Client: The target is methyltransferase type 11 from Thermodesulfobacteriota.

Target sequence: MGFYYWYSTITGHFKKSNIEKWFRGIGKETLKMLGIKKGQNLLDFGAGMGYYSLLAAQISQTGKVYAIDRDRSCLKNIKKIAHKEGIKNIEVINAQGEIFLPFKDGVIDVVLLYDVLHSHYFTPNKRIKLLKEIYRISKHEGLISVYPKHMDLEEIKKDMKMANFCLVEELALTVIHDNSLIKDRVLNFKKY

Starting antibody Fv, with heavy (H:) and light (L:) chains each numbered sequentially: VH: EVQLLESGGGLVQPGGSLRLSCAASGFEVGDHDLSWVRQAPGKGLEWVSAIMFDADDIYYADSVKGRFTISRDNSKNTLYLQMNSLRAEDTAVYYCAKLKHKDPLFEFWGQGTLVTVSS VL: DIQMTQSPSSLSASVGDRVTITCRASQSILDDLNWYQQKPGKAPKLLIYAASSLQSGVPSRFSGSGSGTDFTLTISSLQPEDFATYYCQQIKYGVTTFGQGTKVEIK

Structure prediction before any mutation:
């Protein structure tokens, strides 16, 4: 049936042509360009409707994908879509503003911070506290990929550096926001 | 379908108190950021207060600090505004508004409830 | 806090006219500027978000532009139903600021 079929059926949102294109191929290309591979443990922080989480779970297969979001209805939809598609390696986590992430030190291979570190919510202090938690849970040489929508670019680079991450590349990738596909800048950082 | 329904407005004397309610449906108030916005008769929109989904972050306009208290009851899915020490300049239509998930904008608005502060 | 200054406070125009409203922020807000339309007795309605993105269901005669501190709302051909007050708005660190509004009157 496919992710878009179940997305439409479960949410009641039909004729979302760009979301359909994302699930049919564009999303996997984006994740593969990031270097998402079989066996990786991935955290999708601010997962929303699961546009990255669901596809990452298909690519990783034997690794675990964690979808964190504050919106319980989004997480319920991710679970239903995953169930219908037979995806067994995804776990949803409802985050109610906790800075502490429910993971042991050094267990996550890839963290996605896509359209989530917004200046309208995250004060500099809150953002730094979250980034230090992400540092703690990330493996040595772990990848932290940031799509800096609604963020001052220099401010996020400064905060990532303060949290001991190193900027390793800036990529032009196709990302998704609502029913829009956008070729936009993504910042990749690593923990050394 | 998301809906926001304000209630509790009315006529009150200066120095009095009033509690506004905003009953929400179609989403969990505990998962989202919510605001009160007011509009005095013939005047522009004025933001009053916001409560973030984690409830540790509460914000007030300078004009209402110390007099107004925003709160919510997740079990009733309802947002509140307790207004104390009311003044004539607090006369306005009070709107409840929901921020869009992941975007810095007011996605849904209630119909408003009128508060009149008059002798 | 970020101050939002709209210009003009009011204007009168004829059906078919091009109308331009400006909004200036006291410091950079990137492209996180929204425009709302409000008709008498009604709640505000979102028109434009992220400075230039048209909200679903809004006629294409509305457009927005700008980034940083200077923003513009344009109505390319004013219609009778566009008689309303228009507000710019931003949110940063939990605090919201509206412009003072621009009342558009049809001649």
């Amino acid at each position: 049936m496919g992710f878009y079929y179940w997305y439409s059926t479960i949410t009641g949102h039909f004729k979302k042509s760009n979301i359909e294109k994302w699930f049919r191929g564009i999303g996997k290309e984006t994740l593969k360009m990031l270097g998402i591979k079989k066996g990786q443990n991935l955290l999708d922080f601010g997962a929303g409707m699961g546009y990255y989480s669901l596809l990452a779970a298909q690519i990783s297969q034997t690794g675990k994908v964690y979808a964190i979001d504050r919106d319980r209805s989004c997480l319920k939809n991710i679970k239903k879509i995953a169930h219908k598609e037979g995806i067994k390696n995804i776990e949803v986590i409802n985050a109610q503003g906790e800075i502490f992430l429910p993971f042991k030190d050094g267990v996550i291979d890839v963290v996605l911070l896509y359209d989530v570190l917004h200046s309208h919510y995250f004060t500099p202090n809150k953002r730094i506290k979250l980034l230090k938690e992400i540092y703690r849970i990330s493996k040595h040489e772990g990848l932290i990929s940031v799509y800096p929508k609604h963020m001052d670019l220099e401010e996020i680079k400064k905060d990532m550096k303060m949290a001991n991450f190193c900027l390793v590349e800036e990529l032009a990738l196709t990302v998704i926001h609502d029913n829009s596909l956008i070729k936009d800048r993504v910042l990749n950082f690593k923990k050394y | 379908e998301v809906q926001l329904l304000e209630s509790g407005g009315g006529l009150v004397q200066p120095g009095g108190s009033l509690r506004l309610s905003c009953a929400a449906s179609g989403f969990e108030v505990g998962d989202h950021d919510l605001s009160w916005v007011r509009q005095a008769p013939g005047k522009g929109l004025e933001w009053v207060s916001a409560i973030m989904f984690d409830a540790d972050d509460i914000y007030y306009a300078d004009s209402v600090k110390g007099r107004f208290t925003i709160s919510r009851d997740n079990s009733k899915n309802t947002l509140y505004l307790q207004m104390n020490s009311l003044r004539a300049e607090d006369t306005a239509v009070y709107y409840c508004a929901k921020l869009k998930h992941k975007d810095p904008l007011f996605e849904f608005w209630g119909q408003g409830t009128l508060v009149t502060v008059s002798s | 806090d970020i101050q939002m200054t709209q210009s003009p406070s009011s204007l009168s125009a004829s059906v078919g006219d091009r109308v331009t409203i400006t909004c200036r922020a006291s410091q950079s807000i990137l492209d996180d500027l929204n425009w709302y339309q409000q008709k008498p007795g009604k709640a505000p309605k979102l028109l434009i978000y992220a400075a230039s993105s048209l909200q679903s269901g809004v006629p294409s005669r509305f457009s927005g532009s700008g980034s940083g501190t200077d923003f513009t709302l344009t109505i390319s051909s004013l219609q009778p139903e566009d008689f309303a007050t228009y507000y710019c708005q931003q949110i940063k660190y939990g605090v919201t600021t509206f412009g003072q509004g621009t009342k558009v009157e049809i001649k």

Consultant: All structures and binding outcomes here are computed, and none has been measured.

Client: The first round introduces H:D31P, H:F53S and H:D103M. What happens to binding?

Consultant: Predicted binding falls sharply. In the starting design, H:Asp31 forms a salt bridge with target Arg72, H:Phe53 rests against target Arg70 and Tyr121, and H:Asp103 hydrogen-bonds to target His150 and His177. The variant has no reliable modelled position, so the loss cannot be apportioned.

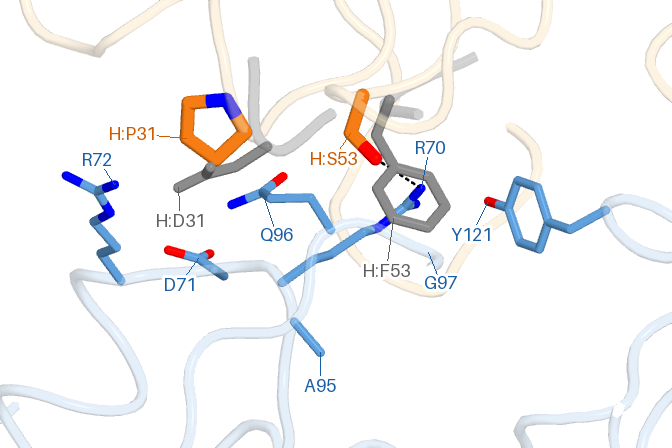
H:D31P and H:F53S near target Arg70, Arg72 and Tyr121, with old side chains gray, new ones orange and target residues blue. These views use one predicted model apiece and draw its polar contacts as dashes; the discussion ignores those that don't recur across predictions.

Client: Is H:H101S expected to increase affinity?

Consultant: No, a decrease is expected. In CDR-H3, H:His101 hydrogen-bonds to target Asp69 and Arg70, whereas serine only grazes Arg70. It is probably too short to replace the polar ring.

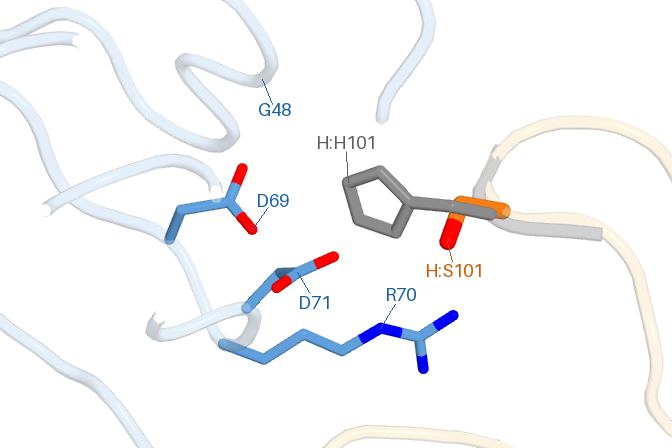
H:H101S beside target Asp69 and Arg70.

Client: Do H:G30S and L:L30I weaken the hold on the target?

Consultant: Yes, the predicted hold is reduced. H:Ser30 adds a hydrogen bond to target Arg72, and L:Ile30 lies against target Met151 and Asp152 as leucine did. The cost may lie elsewhere, since H:Lys102 loses contact with target His118 and L:Tyr93 loses its backbone bond to target Ser119.

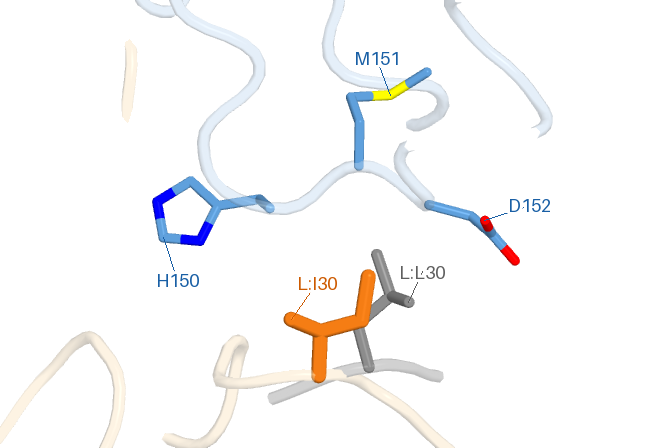
L:L30I beside target Met151 and Asp152.

Client: Assess whether H:F53L gains or loses affinity.

Consultant: Likely neither; predicted affinity holds. In CDR-H2, phenylalanine covers target Arg70, Gln96, Gly97 and Tyr121, while leucine keeps only Arg70. The ring's broader reach seems dispensable, so the starting design remains the current lead.

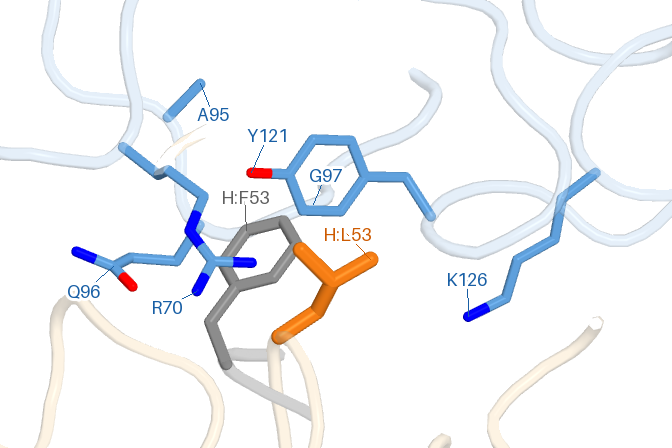
H:F53L among target Arg70, Gln96, Gly97 and Tyr121.

Client: Suppose this round brings H:D33L, H:D57S and H:P104L. What happens?

Consultant: Computed binding drops steeply. H:Asp33 and H:Asp57 pair with target Arg70 and Lys126 respectively, and H:Pro104 sits against target His120 and His150. Removing these charges and the loop's rigid proline leaves no credible complex, though no single cause is isolated.

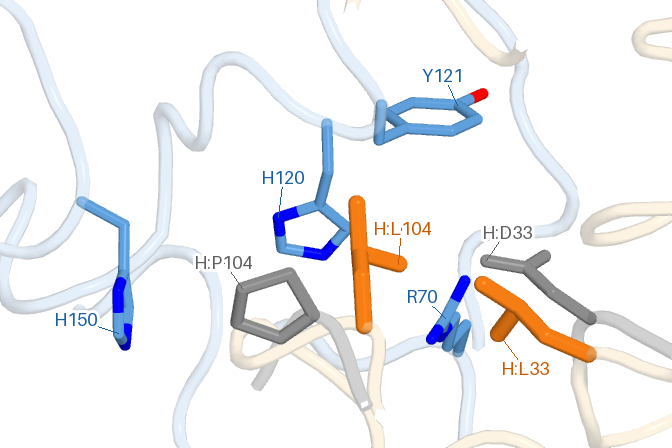
H:P104L and H:D33L laid onto the earlier design's pose, near target Arg70, His120 and His150.

Client: Should H:D54Q with H:P104Y raise affinity?

Consultant: No, a large decrease is expected. Glutamine lacks the charge that pairs H:Asp54 with target Lys126, and tyrosine is much bulkier than H:Pro104. Crowding at the target's histidines is plausible, but there is no dependable structure to check.

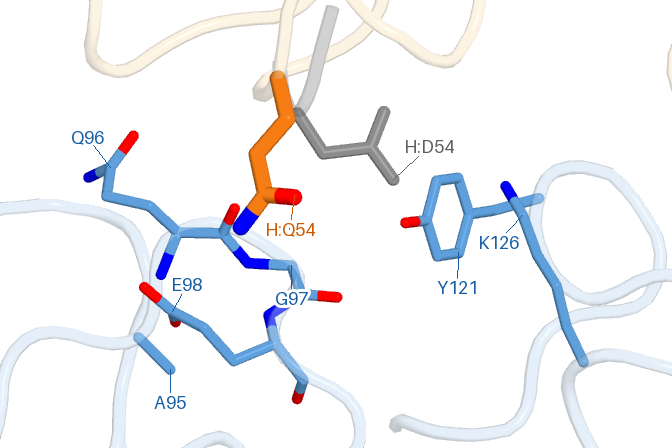
H:D54Q laid onto the earlier design's pose, near target Gly97 and Lys126.

Client: Does H:D57L loosen the hold?

Consultant: No, the modelled hold is about the same. The salt bridge to target Lys126 gives way to packing against that lysine and target Tyr121. Nonpolar contact may compensate for the lost charge. The current lead keeps its aspartate.

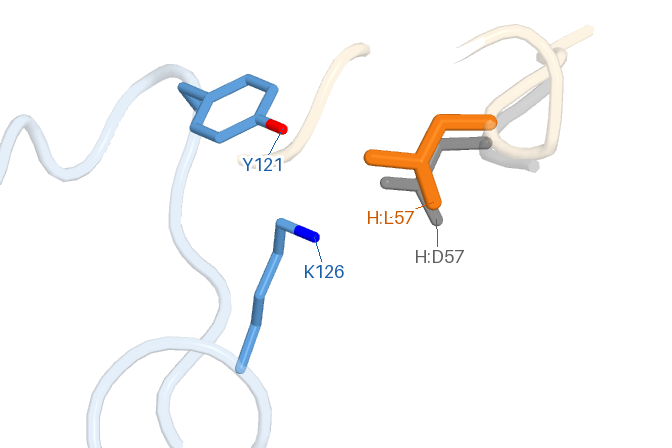
H:D57L beside target Tyr121 and Lys126.

Client: Is affinity likely to rise or fall with L:Y93I and L:G94A?

Consultant: It is predicted to fall heavily. These CDR-L3 residues bond backbone to backbone with target His120, and L:Tyr93 also lies along target Ser119, Phe122, Thr123 and Pro124. The substitutions may disturb that fit, but the variant cannot be placed with confidence.

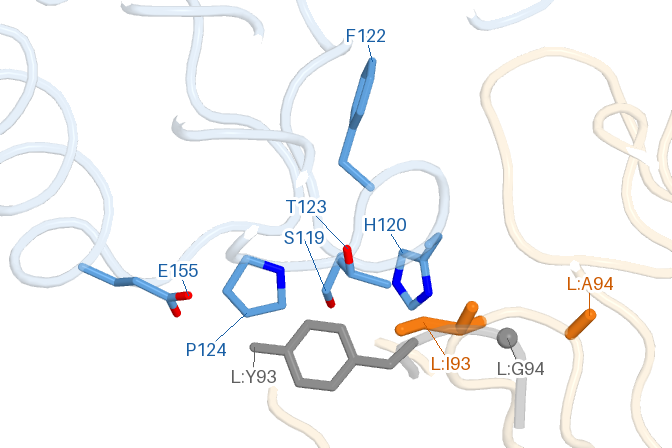
L:Y93I and L:G94A near target Ser119, His120 and Phe122.

Client: I'm considering H:F53L, H:D103S and L:K92R. What does binding do?

Consultant: It declines greatly in the prediction, and no convincing complex emerges. H:F53L alone is tolerated, and L:Lys92 only brushes target Ser119 and His120. That casts suspicion on losing H:Asp103's hydrogen bonds to target His150 and His177, without proving it.

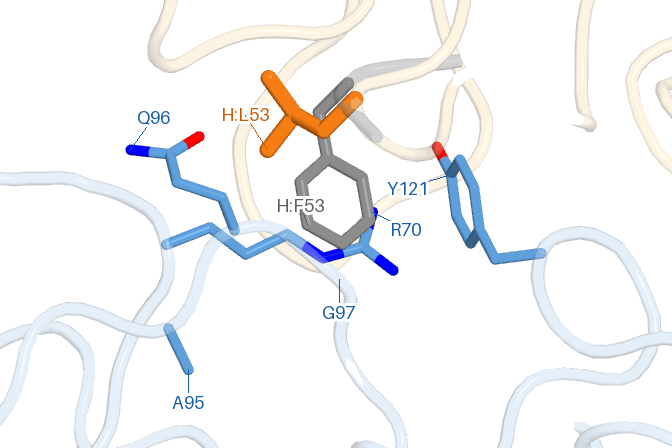
H:F53L near target Arg70 and Tyr121.

Client: Are H:D103Y, H:P104L and L:Y93W expected to improve affinity?

Consultant: No, a severe decrease is expected. Each enlarges a residue already touching the target, around its His150, His120 or Ser119. There may be too little room, though the modelled arrangement is too uncertain to say.

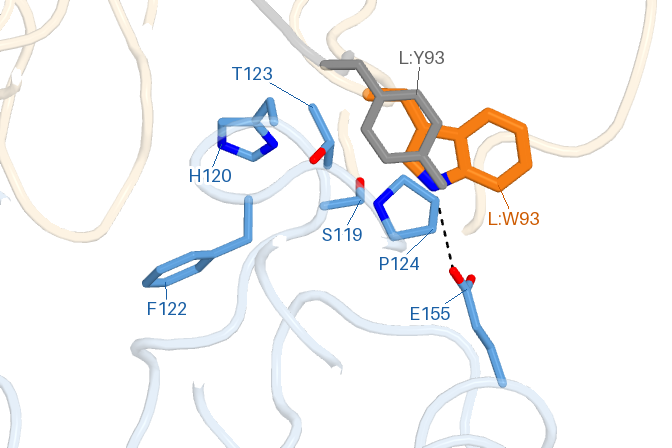
L:Y93W near target Ser119, His120 and Pro124.

Client: Does L:D32N reduce the hold?

Consultant: No, the predicted hold becomes firmer, and this is now the current lead. In CDR-L1, aspartate touches and hydrogen-bonds to target His150; asparagine bonds to its backbone instead. Neighbouring L:Asp31 gains a bond to that histidine as H:Asp103 loses one. A neutral amide, able to donate hydrogen bonds, may better suit a site near target Asp115 and Asp178.

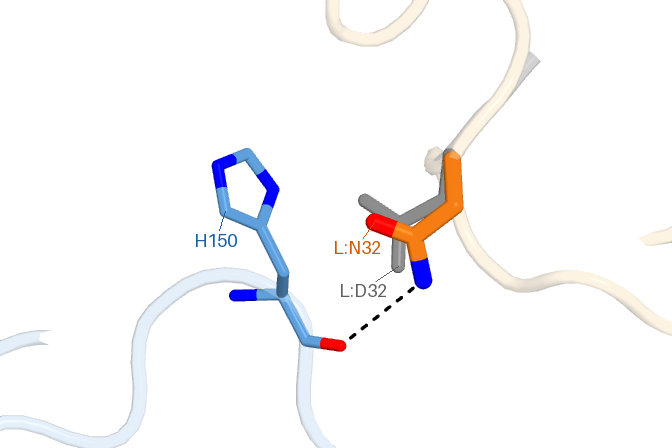
L:D32N beside target His150.

Client: Assess L:I91L with L:G94T for a gain or loss.

Consultant: A gain is predicted, and both substitutions join the current lead. L:Leu91 keeps isoleucine's contact with target His120, and L:Thr94 bonds to that histidine's backbone. H:Leu99 now reaches target His120 and Tyr121, and H:Pro104 meets target His118, although L:Tyr93 loses some contacts. Closer packing around His120 may explain the pair's benefit.

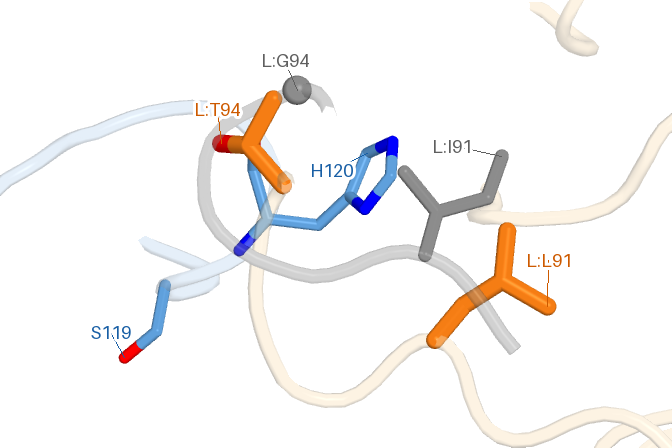
L:I91L and L:G94T beside target Ser119 and His120.

Client: What happens to binding if I add H:D33E, H:M52H and H:D54S?

Consultant: Predicted binding increases, and all three carry forward. Position H:33 trades its salt bridge with target Arg70 for a hydrogen bond and packing with target His120, which glutamate's extra length may allow. H:His52 settles against His120, where methionine hardly reaches. H:Ser54 largely gives up the aspartate's contact with target Gly97. Enclosing His120 probably helps, but the credit belongs to the set.

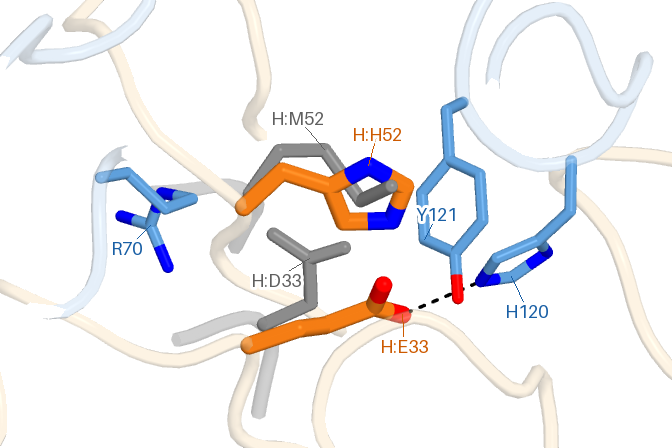
H:D33E and H:M52H near target Arg70, His120 and Tyr121.

Client: Would H:K100T with L:L91A increase affinity?

Consultant: No, a large decrease is expected. Threonine loses H:Lys100's salt bridge to target Asp178, and alanine scarcely reaches target His120, against which L:Leu91 packs. Either loss, or both, could be responsible.

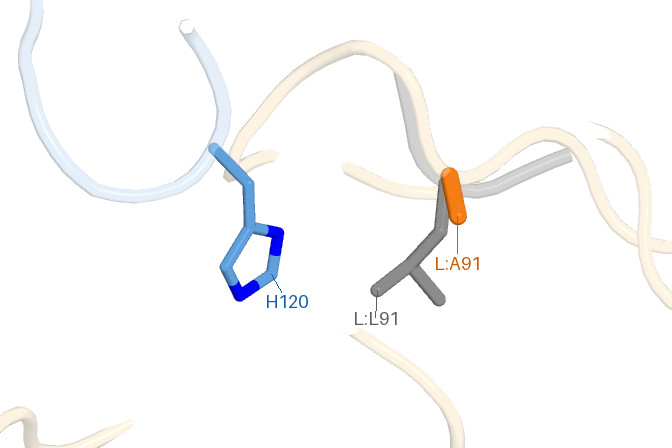
L:L91A beside target His120.

Client: Do L:Y49R, L:Y93L and L:T94V weaken the hold?

Consultant: Yes, the computed hold is reduced. Framework residue L:Arg49 gains a salt bridge to target Asp178, and L:Val94 presses on target His120. However, L:Leu93 loses tyrosine's contact with target Ser119, H:Phe53 leaves target Tyr121, and H:Asp103 loses its bond to target His177. These losses apparently outweigh the additions.

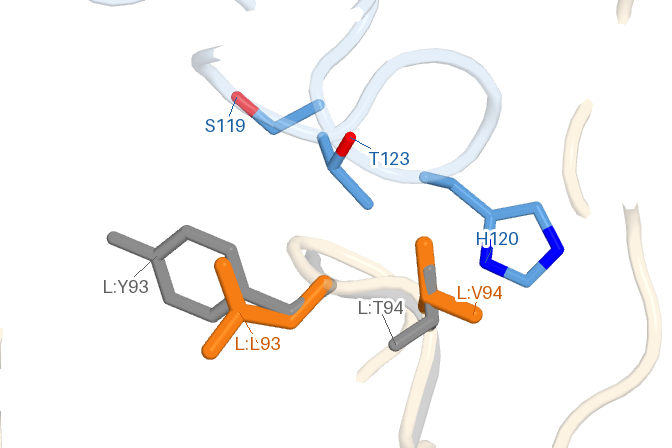
L:Y93L and L:T94V near target Ser119, His120 and Thr123.

Client: Does the variant with L:L91P and L:K92Q gain or lose affinity?

Consultant: It is predicted to lose a great deal. In the current lead, L:Leu91 packs against target His120 while L:Lys92 bonds backbone to backbone with it. Proline could distort this stretch, but no trustworthy structure is available to show that.

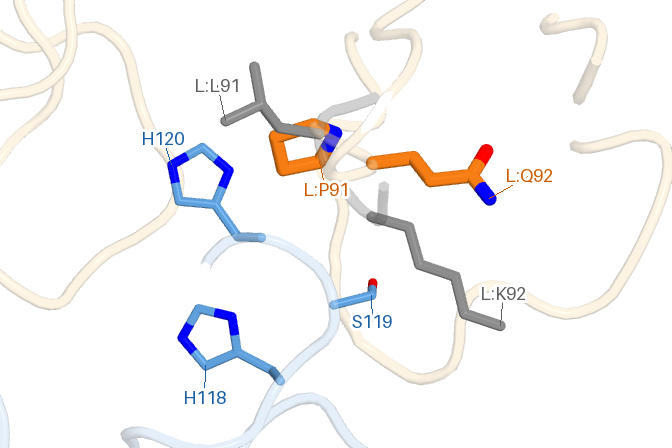
L:L91P and L:K92Q near target His118, Ser119 and His120.

Client: Which design is best overall?

Consultant: The one carrying H:D33E, H:M52H, H:D54S, L:D32N, L:I91L and L:G94T. Its interface is modelled with confidence, and its predicted binding far exceeds that of the start.

Final sequence: VH: EVQLLESGGGLVQPGGSLRLSCAASGFEVGDHELSWVRQAPGKGLEWVSAIHFSADDIYYADSVKGRFTISRDNSKNTLYLQMNSLRAEDTAVYYCAKLKHKDPLFEFWGQGTLVTVSS VL: DIQMTQSPSSLSASVGDRVTITCRASQSILDNLNWYQQKPGKAPKLLIYAASSLQSGVPSRFSGSGSGTDFTLTISSLQPEDFATYYCQQLKYTVTTFGQGTKVEIK

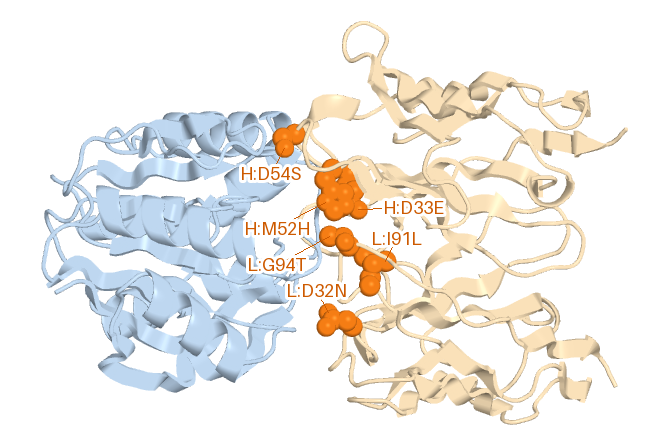
The final complex, with the target pale blue, the binder pale orange and side chains that differ from the start as orange spheres.

Client: What does this target want from a binder?

Consultant: The predictions favor surrounding target His120, with polar glutamate and histidine at H:33 and H:52, leucines at H:99 and L:91, proline at H:104, and backbone bonds from L:92 and L:93. They favor a neutral amide at L:32 for target His118 and the His150 backbone, and histidine over serine at H:101 for target Asp69.

The best design also keeps opposite charges paired, H:Asp31 with target Arg72 and H:Lys100 with target Asp178, though neither is tested alone. H:53 and H:57 are more forgiving, each accepting leucine.

The predictions disfavor combinations that replace H:Asp103, H:Pro104 or L:Tyr93, or put alanine or proline at L:91, although the individual costs remain unresolved. An added salt bridge or hydrogen bond is no assurance of better predicted binding when contacts elsewhere are lost.